# Refining a minibinder against a bacterial thiol-disulfide isomerase-like protein

Target sequence: MIRALGRCLVVGLLLGLAGASGAAQEAELPAWTGGPTPPLAVTDLDGRHHELTDYRGKVLLVNFWATWCAPCREELPSLEQLRDALRGRPFEVLAVNVNEGDSRVKRFLAEVPLRLPVLLDRTGDVQRAWKVRGLPATFLLDPEGSIRFWYLGELDWAQPKILRTVESLLPAAR

Starting binder, 78 residues: MIEDLKIKIVDYDNPEDIEILTVKAVKEPLPNAPIYLYEYDGKYYEFYNAKPGKVTSLMAGDSEDDLTFLPKIVEILN

Predicted complex (target, then binder):
Amino acid sequence: MIRALGRCLVVGLLLGLAGASGAAQEAELPAWTGGPTPPLAVTDLDGRHHELTDYRGKVLLVNFWATWCAPCREELPSLEQLRDALRGRPFEVLAVNVNEGDSRVKRFLAEVPLRLPVLLDRTGDVQRAWKVRGLPATFLLDPEGSIRFWYLGELDWAQPKILRTVESLLPAAR
Amino acid sequence: MIEDLKIKIVDYDNPEDIEILTVKAVKEPLPNAPIYLYEYDGKYYEFYNAKPGKVTSLMAGDSEDDLTFLPKIVEILN
């Protein structure tokens, strides 16, 4: 009786749940097919220079955002959670601010703290070179600096599928 | 099928500056590309994830080939 009901309900519910459960359906990041990694050479809020070659040997998540972008703000905690889950591993998350001035970004961060490196694309040149046409936009680079995956829109970056994807790109541990 | 959308545009720096437009689709979105191009009164609007209740970034301009980010958000109303 339970097996007959369980088979009907389990098959119907499992198929229905598998088809209807967006939260249980882990997002697979689209593979990048957009060619060679464009340059990134900008300063952070502390005036330090950053170039992609500084991150060779590490997996790098490059996130494009702006203070006015509500979905950007909603996903920021999950980017911090992902970075925290991989603390001590050769992995970095960079928050590249699109086309905003230092004072505006600093004022925003005084109200909404962010524990990620904040880089400033003050002119929008990096955004244009990376062909970013919507925010948030996020790119996942391997240790050789090649973009492997990307995503346009907000996401829960702390979900297990994403963690496994980042781990799959990490350098071998010896 | 391309359908007209009712959108709400809110300026981040001037939240009282609200526009509600019915925009017309310019062309079909690319397969697996969530980026959509619309037009109203000679202005072009480009945004992604065009689902009711979603908010998204906005690129706009006077031609399809000359779009830039505005400090505004778009909400799809229908």

The site spans several loops of the target, a bacterial thiol-disulfide isomerase-like protein. One loop presents Trp68. Another runs from Val132 to Pro136 and offers a charged Arg133, a nonpolar Leu135 and exposed backbone. A strand ending at Leu152 lies alongside.

In the starting binder, Tyr12, Ser57, Phe69 and Pro71 gather around target Trp68, and Ser57 hydrogen-bonds to the backbone of target Leu135. Binder Ile35 and Tyr48 rest on target Leu152, and Met59 on target Arg133. Salt bridges join binder Asp13 to target Arg104 and binder Glu46 to target Arg133.

All structures and outcomes here are computed, and none is measured. Each round mutates the best binder so far, called the reference, and compares the variant with it.

## Round 1: Phe69Ile

The variant is about level with the reference by the score, and is not kept. From a binder loop, Phe69 reaches target Trp68, Gln127 and the stretch from Val132 to Leu135. The smaller isoleucine retains only Trp68 and Gln127, while binder Ile73 gains contact with Trp68. That gain may offset the loss, and the full reach of the ring appears dispensable here.

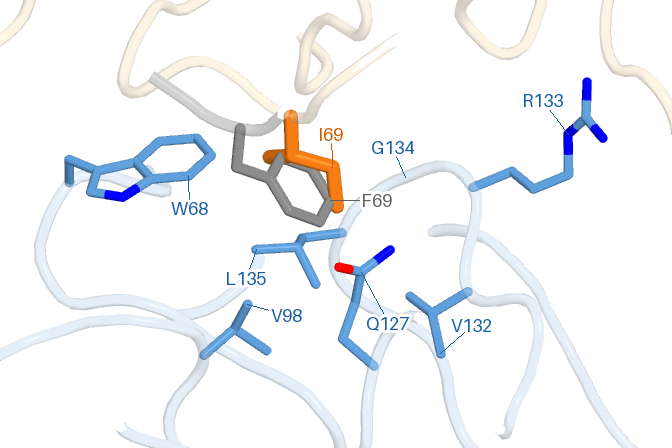
Phe69Ile beside target Trp68, Gln127 and Val132 to Leu135, with the old side chain in gray, the new one in orange and target residues in blue. Here and below, any dashes link polar atoms that lie close in one sampled model; the text counts only contacts that most of the models share.

## Round 2: Glu46Gln + Pro71Met

This pair is inferior by the score and is discarded. Glutamine removes the charge with which Glu46, on binder strand 4, pairs with target Arg133. Methionine replaces a rigid loop proline lying against target Trp68. The variant has no reliable placement on the target, so its contacts are unknown, and either mutation could be responsible.

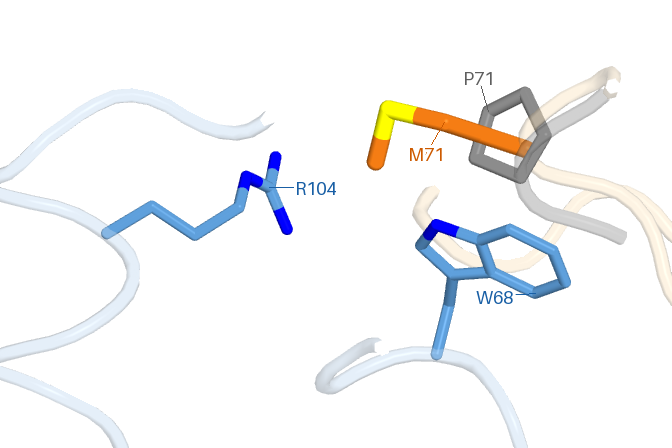
Pro71Met with target Trp68 and Arg104.

## Round 3: Ser57Met + Phe69Asn

By the score, the result is far inferior, and the reference stands. Both binder loop residues originally touch target Trp68 and Leu135. Methionine is longer than serine and lacks its hydroxyl, while asparagine puts a polar amide where an aromatic ring was. The model finds no convincing complex, plausibly because both hydrogen bonding and nonpolar packing suffer.

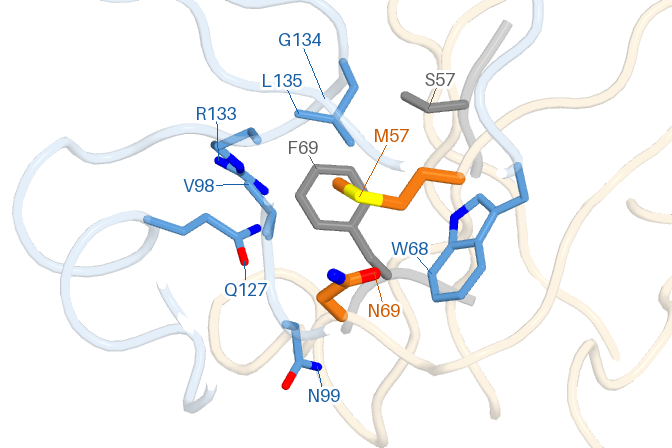
Phe69Asn and Ser57Met near target Trp68, Arg133, Gly134 and Leu135.

## Round 4: Tyr48His + Leu70Phe

The score rates this variant far inferior, and it is dropped. Tyr48, on binder strand 4, covers target Leu152 and Gly153, whereas binder Leu70 only grazes target Trp68. A smaller, more polar histidine may cover that surface poorly, or phenylalanine may crowd its loop. With the binding mode uncertain, the two cannot be separated.

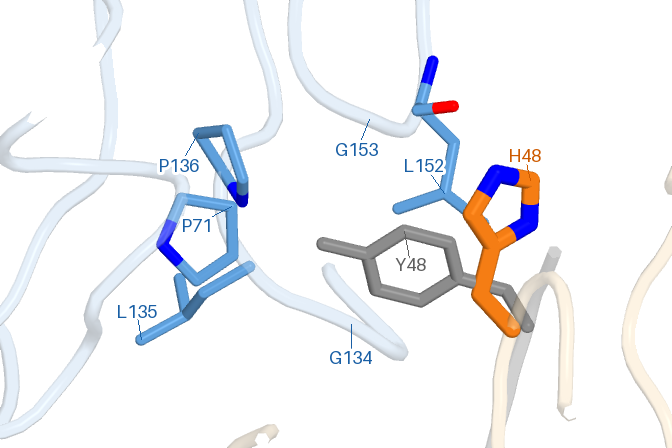
Tyr48His with target Leu135, Pro136, Leu152 and Gly153.

## Round 5: Pro34Asp + Ser57Trp + Thr68Val + Phe69Leu

Again the variant is far inferior by the score and is set aside. Binder Pro34 and Thr68 have no lasting target contact, but Ser57 and Phe69 both meet target Trp68 and Leu135. No dependable complex emerges. Since the similarly sized isoleucine is tolerated at 69, bulky tryptophan at 57 is a likelier culprit than leucine, though this remains an inference.

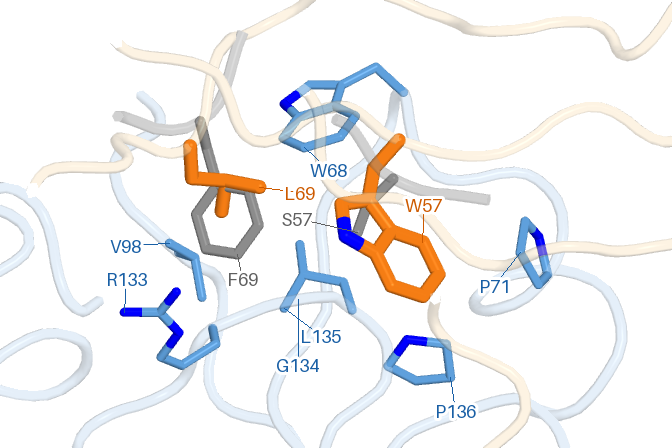
Phe69Leu and Ser57Trp near target Trp68, Arg133, Gly134 and Leu135.

## Round 6: Thr22Pro + Ser57Thr

This variant is far superior by the score and becomes the reference. Threonine keeps serine's packing on target Trp68 and Leu135 and its hydrogen bond to the Leu135 backbone. With an extra methyl group, it also reaches target Cys69. Elsewhere, binder Leu30 comes to rest on target Arg133.

Position 22, on binder strand 2, has no regular target contact before or after. A snugger fit at 57 is an attractive explanation, but the proline could contribute by shaping the binder.

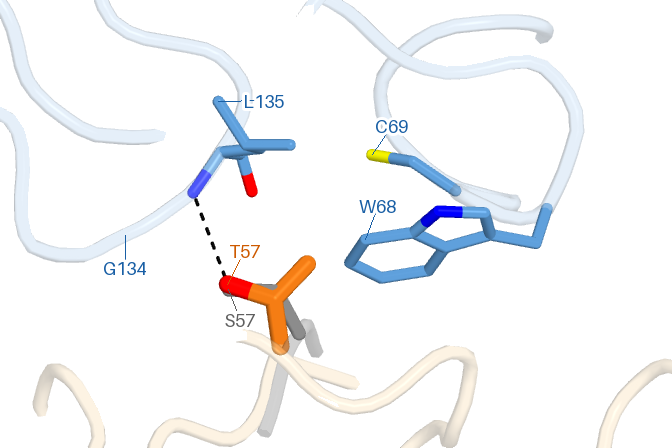
Ser57Thr with target Trp68, Cys69, Gly134 and Leu135.

## Round 7: Ala33Val

The mutation is superior by the score and is carried forward. Alanine, on binder strand 3, brushes target Trp150, but valine makes no consistent target contact, and binder Leu30 leaves target Arg133. The contacts do not explain the gain. Valine's general preference for strands may help steady the binder.

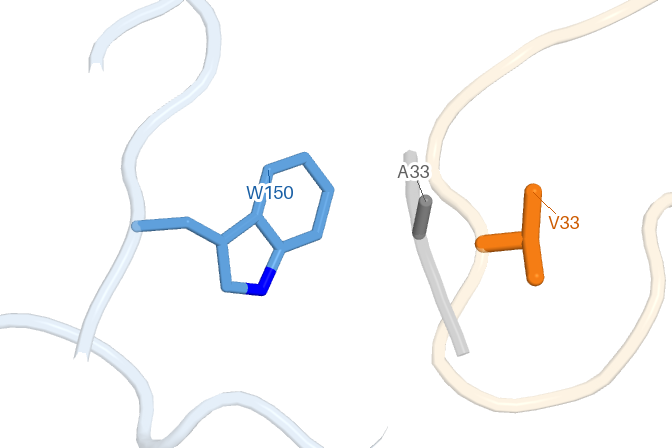
Ala33Val with target Trp150.

## Round 8: Tyr38Phe + Val55Glu

The pair proves far inferior by the score, so the reference is unchanged. Binder position 38, on strand 3, loses a hydroxyl and stays off the interface. Loop residue Val55 packs on target Pro71, whereas glutamate only skims target Ala70 and Pro71.

Binder Tyr12 also loses target Thr67 and binder Tyr48 loses target Leu135, while binder Pro29 gains target Arg133. These scattered changes suggest a shifted fit without identifying its cause.

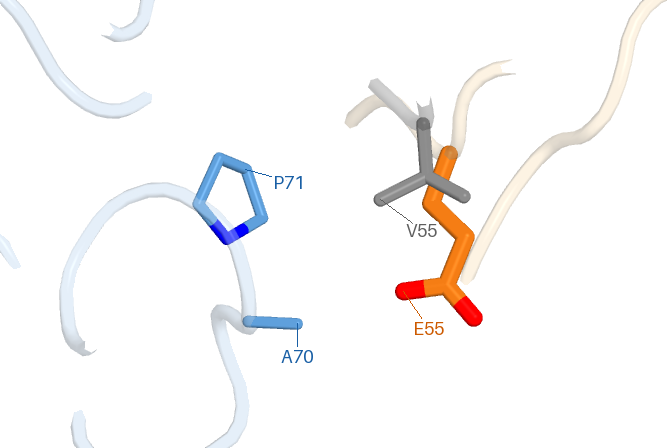
Val55Glu with target Ala70 and Pro71.

## Round 9: Pro34Thr + Leu37Lys + Glu46Leu + Val55Glu

Together these are superior by the score, and all four enter the reference. Leu46 trades the salt bridge to target Arg133 for packing against it, which arginine's hydrocarbon stem permits. Binder Glu28 now supplies a salt bridge to that arginine. Binder Pro31 and Asn32 gain target Pro30 and Tyr151, respectively, while binder Tyr12 loses target Thr67 and binder Ile35 loses target Leu152.

On binder strand 3, position 34 gives up a faint contact with target Leu152, and 37 remains out of contact. Glu55 again only skims target Ala70 and Pro71, so this glutamate does not by itself guarantee a setback like that of round 8. No single mutation can take the credit.

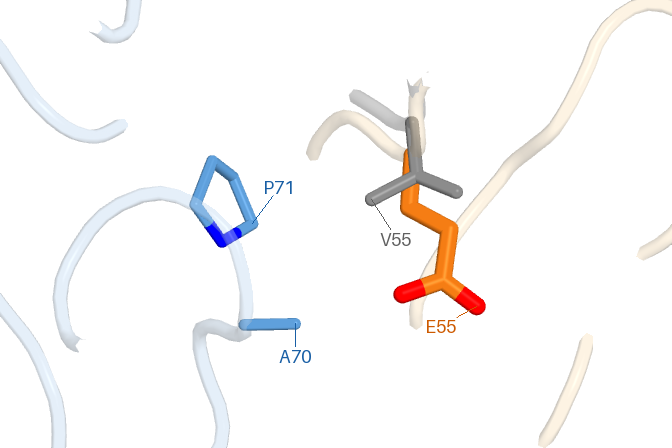
Val55Glu beside target Ala70 and Pro71.

## Round 10: Thr57Asn + Lys72Gln

By the score, the variant is essentially tied with the reference, and it is not adopted. Asparagine preserves the packing on target Trp68 and Leu135 and the backbone hydrogen bond, suggesting that another compact polar residue can serve at 57. Binder loop position 72 is marginal to target Trp68 in both forms, and binder Ile73 loses its packing there.

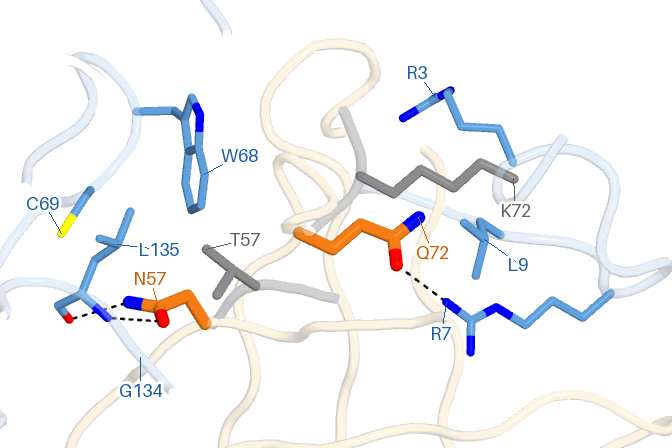
Thr57Asn and Lys72Gln, with target residues including Trp68, Cys69, Gly134 and Leu135.

## Round 11: Thr56Ser + Ile73Pro

The score finds this pair superior, and it becomes the reference. Binder loop position 56 makes no persistent target contact with either side chain. Proline at 73 retains only a light touch on target Trp68, where isoleucine packs, while binder Pro31 gains target Trp150. That new contact or a stiffer loop may help, but neither mutation is tested alone.

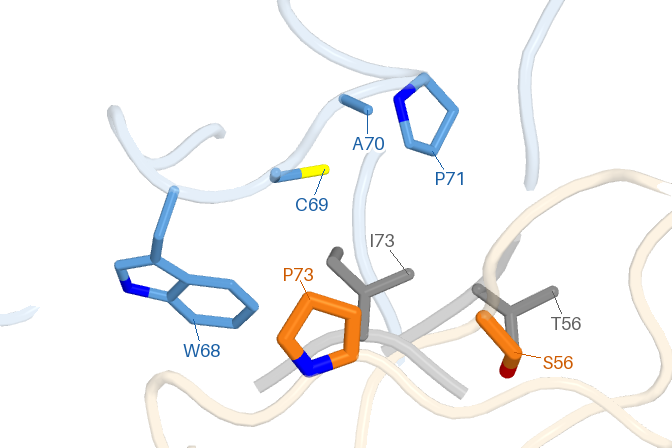
Ile73Pro and Thr56Ser with target Trp68, Cys69, Ala70 and Pro71.

## Round 12: Leu30Ser + Ile35Leu + Leu46Phe + Asp66Tyr

This combination is far inferior by the score and is rejected. In the reference, binder Leu30 lies on target Trp150, binder Ile35 and Leu46 pack on target Arg133, and binder Asp66 grazes target Arg128. The variant cannot be placed with confidence. Serine removes nonpolar surface, and the changes at 35 and 46 reshape the arginine's partners, so several causes are plausible.

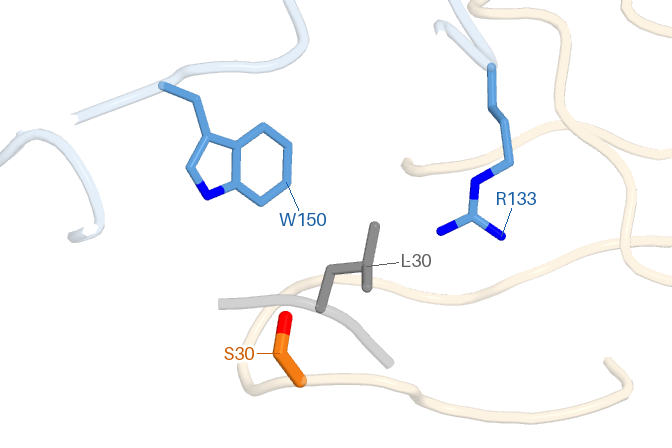
Leu30Ser with target Arg133 and Trp150, the variant laid onto the earlier design's pose.

## Round 13: Pro31Ser + Ile35Gln + Thr68Met + Phe69Arg

The outcome is far inferior by the score, and the reference holds. Three nonpolar binder residues turn polar or charged: Pro31 against target Pro30 and Trp150, Ile35 against target Arg133, and Phe69 against a patch including target Trp68, Val98 and Leu135. Binder Thr68 is only peripheral, near target Asn99 and Arg128. No trustworthy complex results. Arginine seems ill suited to a largely nonpolar patch bordered by another arginine, but its effect is not isolated.

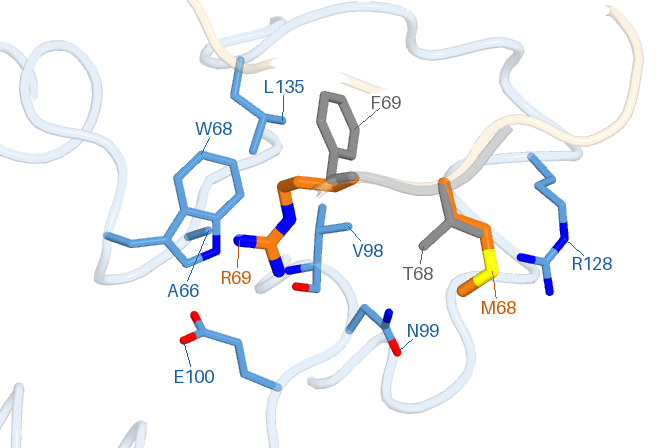
Phe69Arg and Thr68Met near target Trp68, Val98, Asn99, Arg128 and Leu135, the variant laid onto the earlier design's pose.

## Round 14: Glu28Ser + Thr57Trp

Far inferior by the score, this variant is also discarded. Serine cannot maintain the salt bridge from binder strand 2 to target Arg133, and tryptophan is probably too large for threonine's place by target Trp68 and Leu135. As in round 5, tryptophan at 57 accompanies an unresolved binding mode, though never as the sole change.

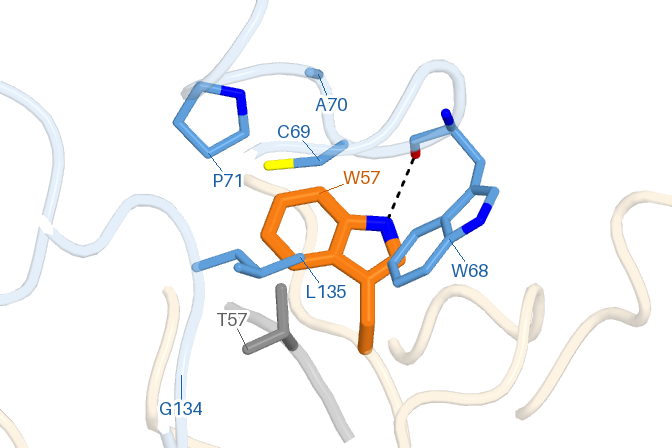
Thr57Trp with target Trp68, Cys69, Pro71 and Leu135.

## Round 15: Ile35Thr + Glu55Gln

The score shows little difference, and the reference is retained. Threonine reduces isoleucine's packing on target Arg133 to glancing contacts with Arg133 and Leu152. Gln55, like glutamate, stays at the fringe of target Ala70 and Pro71. Binder Lys37 approaches the like-charged target Arg133. Neither full packing at 35 nor a charge at 55 appears essential.

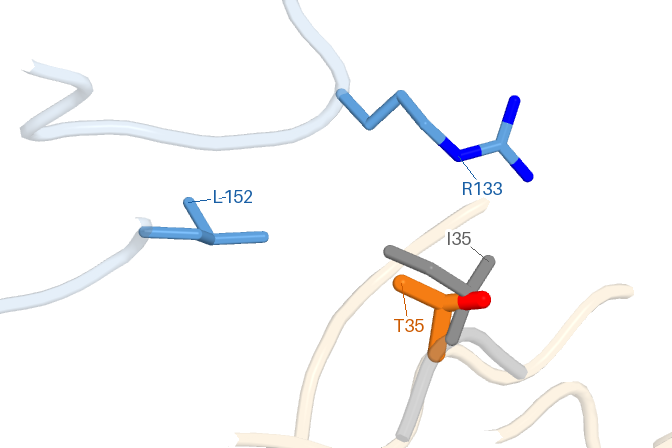
Ile35Thr with target Arg133 and Leu152.

## Round 16: Leu30Glu + Thr57Ser

This pair is far inferior by the score and is not carried forward. Glutamate puts a charge where binder Leu30 meets target Trp150, and serine removes a methyl group beside target Trp68 and Leu135. The model offers no secure placement. Serine supports a complex in the starting binder, which casts suspicion on Glu30, but the reversal at 57 may also be costly.

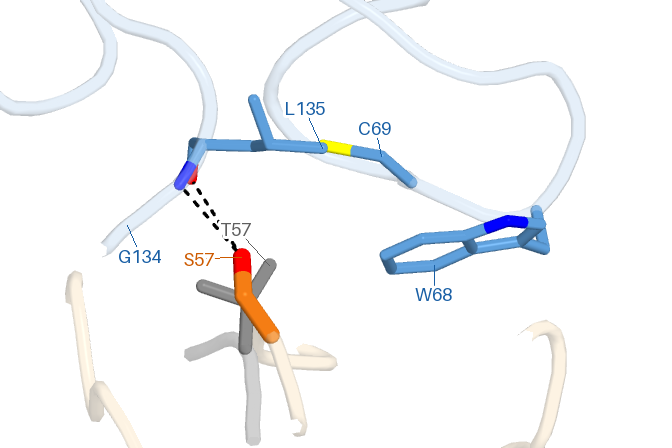
Thr57Ser with target Trp68, Cys69, Gly134 and Leu135.

## The final design

The best design is the reference from round 11: MIEDLKIKIVDYDNPEDIEILPVKAVKEPLPNVTIYKYEYDGKYYLFYNAKPGKESTLMAGDSEDDLTFLPKPVEILN

It carries Thr22Pro + Ala33Val + Pro34Thr + Leu37Lys + Glu46Leu + Val55Glu + Thr56Ser + Ser57Thr + Ile73Pro. It is far superior to the starting binder by the score, and its interface is predicted with confidence.

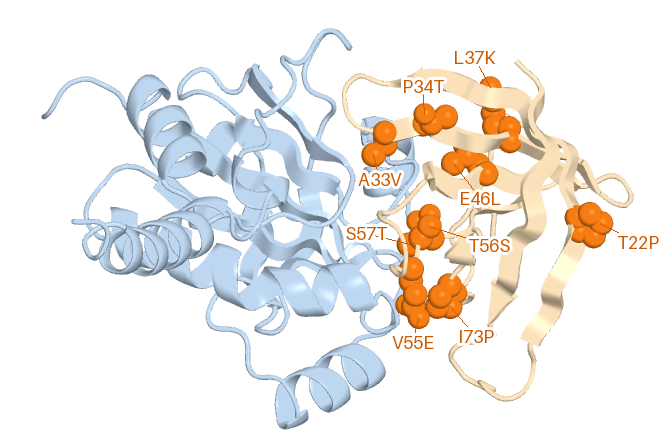
The final complex, with the target in pale blue, the binder in pale orange and side chains that differ from the start as orange spheres.

## What this target wants

At target Trp68 and Leu135, the predictions favor a compact polar residue at binder 57 that hydrogen-bonds to the Leu135 backbone. Threonine is retained, and asparagine is tolerated. Binder 69 suits a hydrophobic residue, phenylalanine or isoleucine, with Tyr12 and Pro71 completing the packing around the tryptophan. Binder Tyr48 spans target Leu135 and Leu152 and adds another hydrogen bond to the Leu135 backbone.

At target Arg133, the favored arrangement combines packing from binder Ile35, Leu46 and Met59 with a salt bridge from Glu28. Nonpolar binder Leu30 and Pro31 cover target Trp150, while binder Asn32 hydrogen-bonds to the backbone of target Leu152 and Val33 now packs on that leucine. Further salt bridges link binder Asp13 to target Arg104, and binder Lys54 to target Glu74 and Glu154.

The predictions disfavor variants with bulky residues at binder 57, polar or charged residues at 30 and 69, or histidine at 48. Each warning comes from combined mutations, so it is best read as a tendency.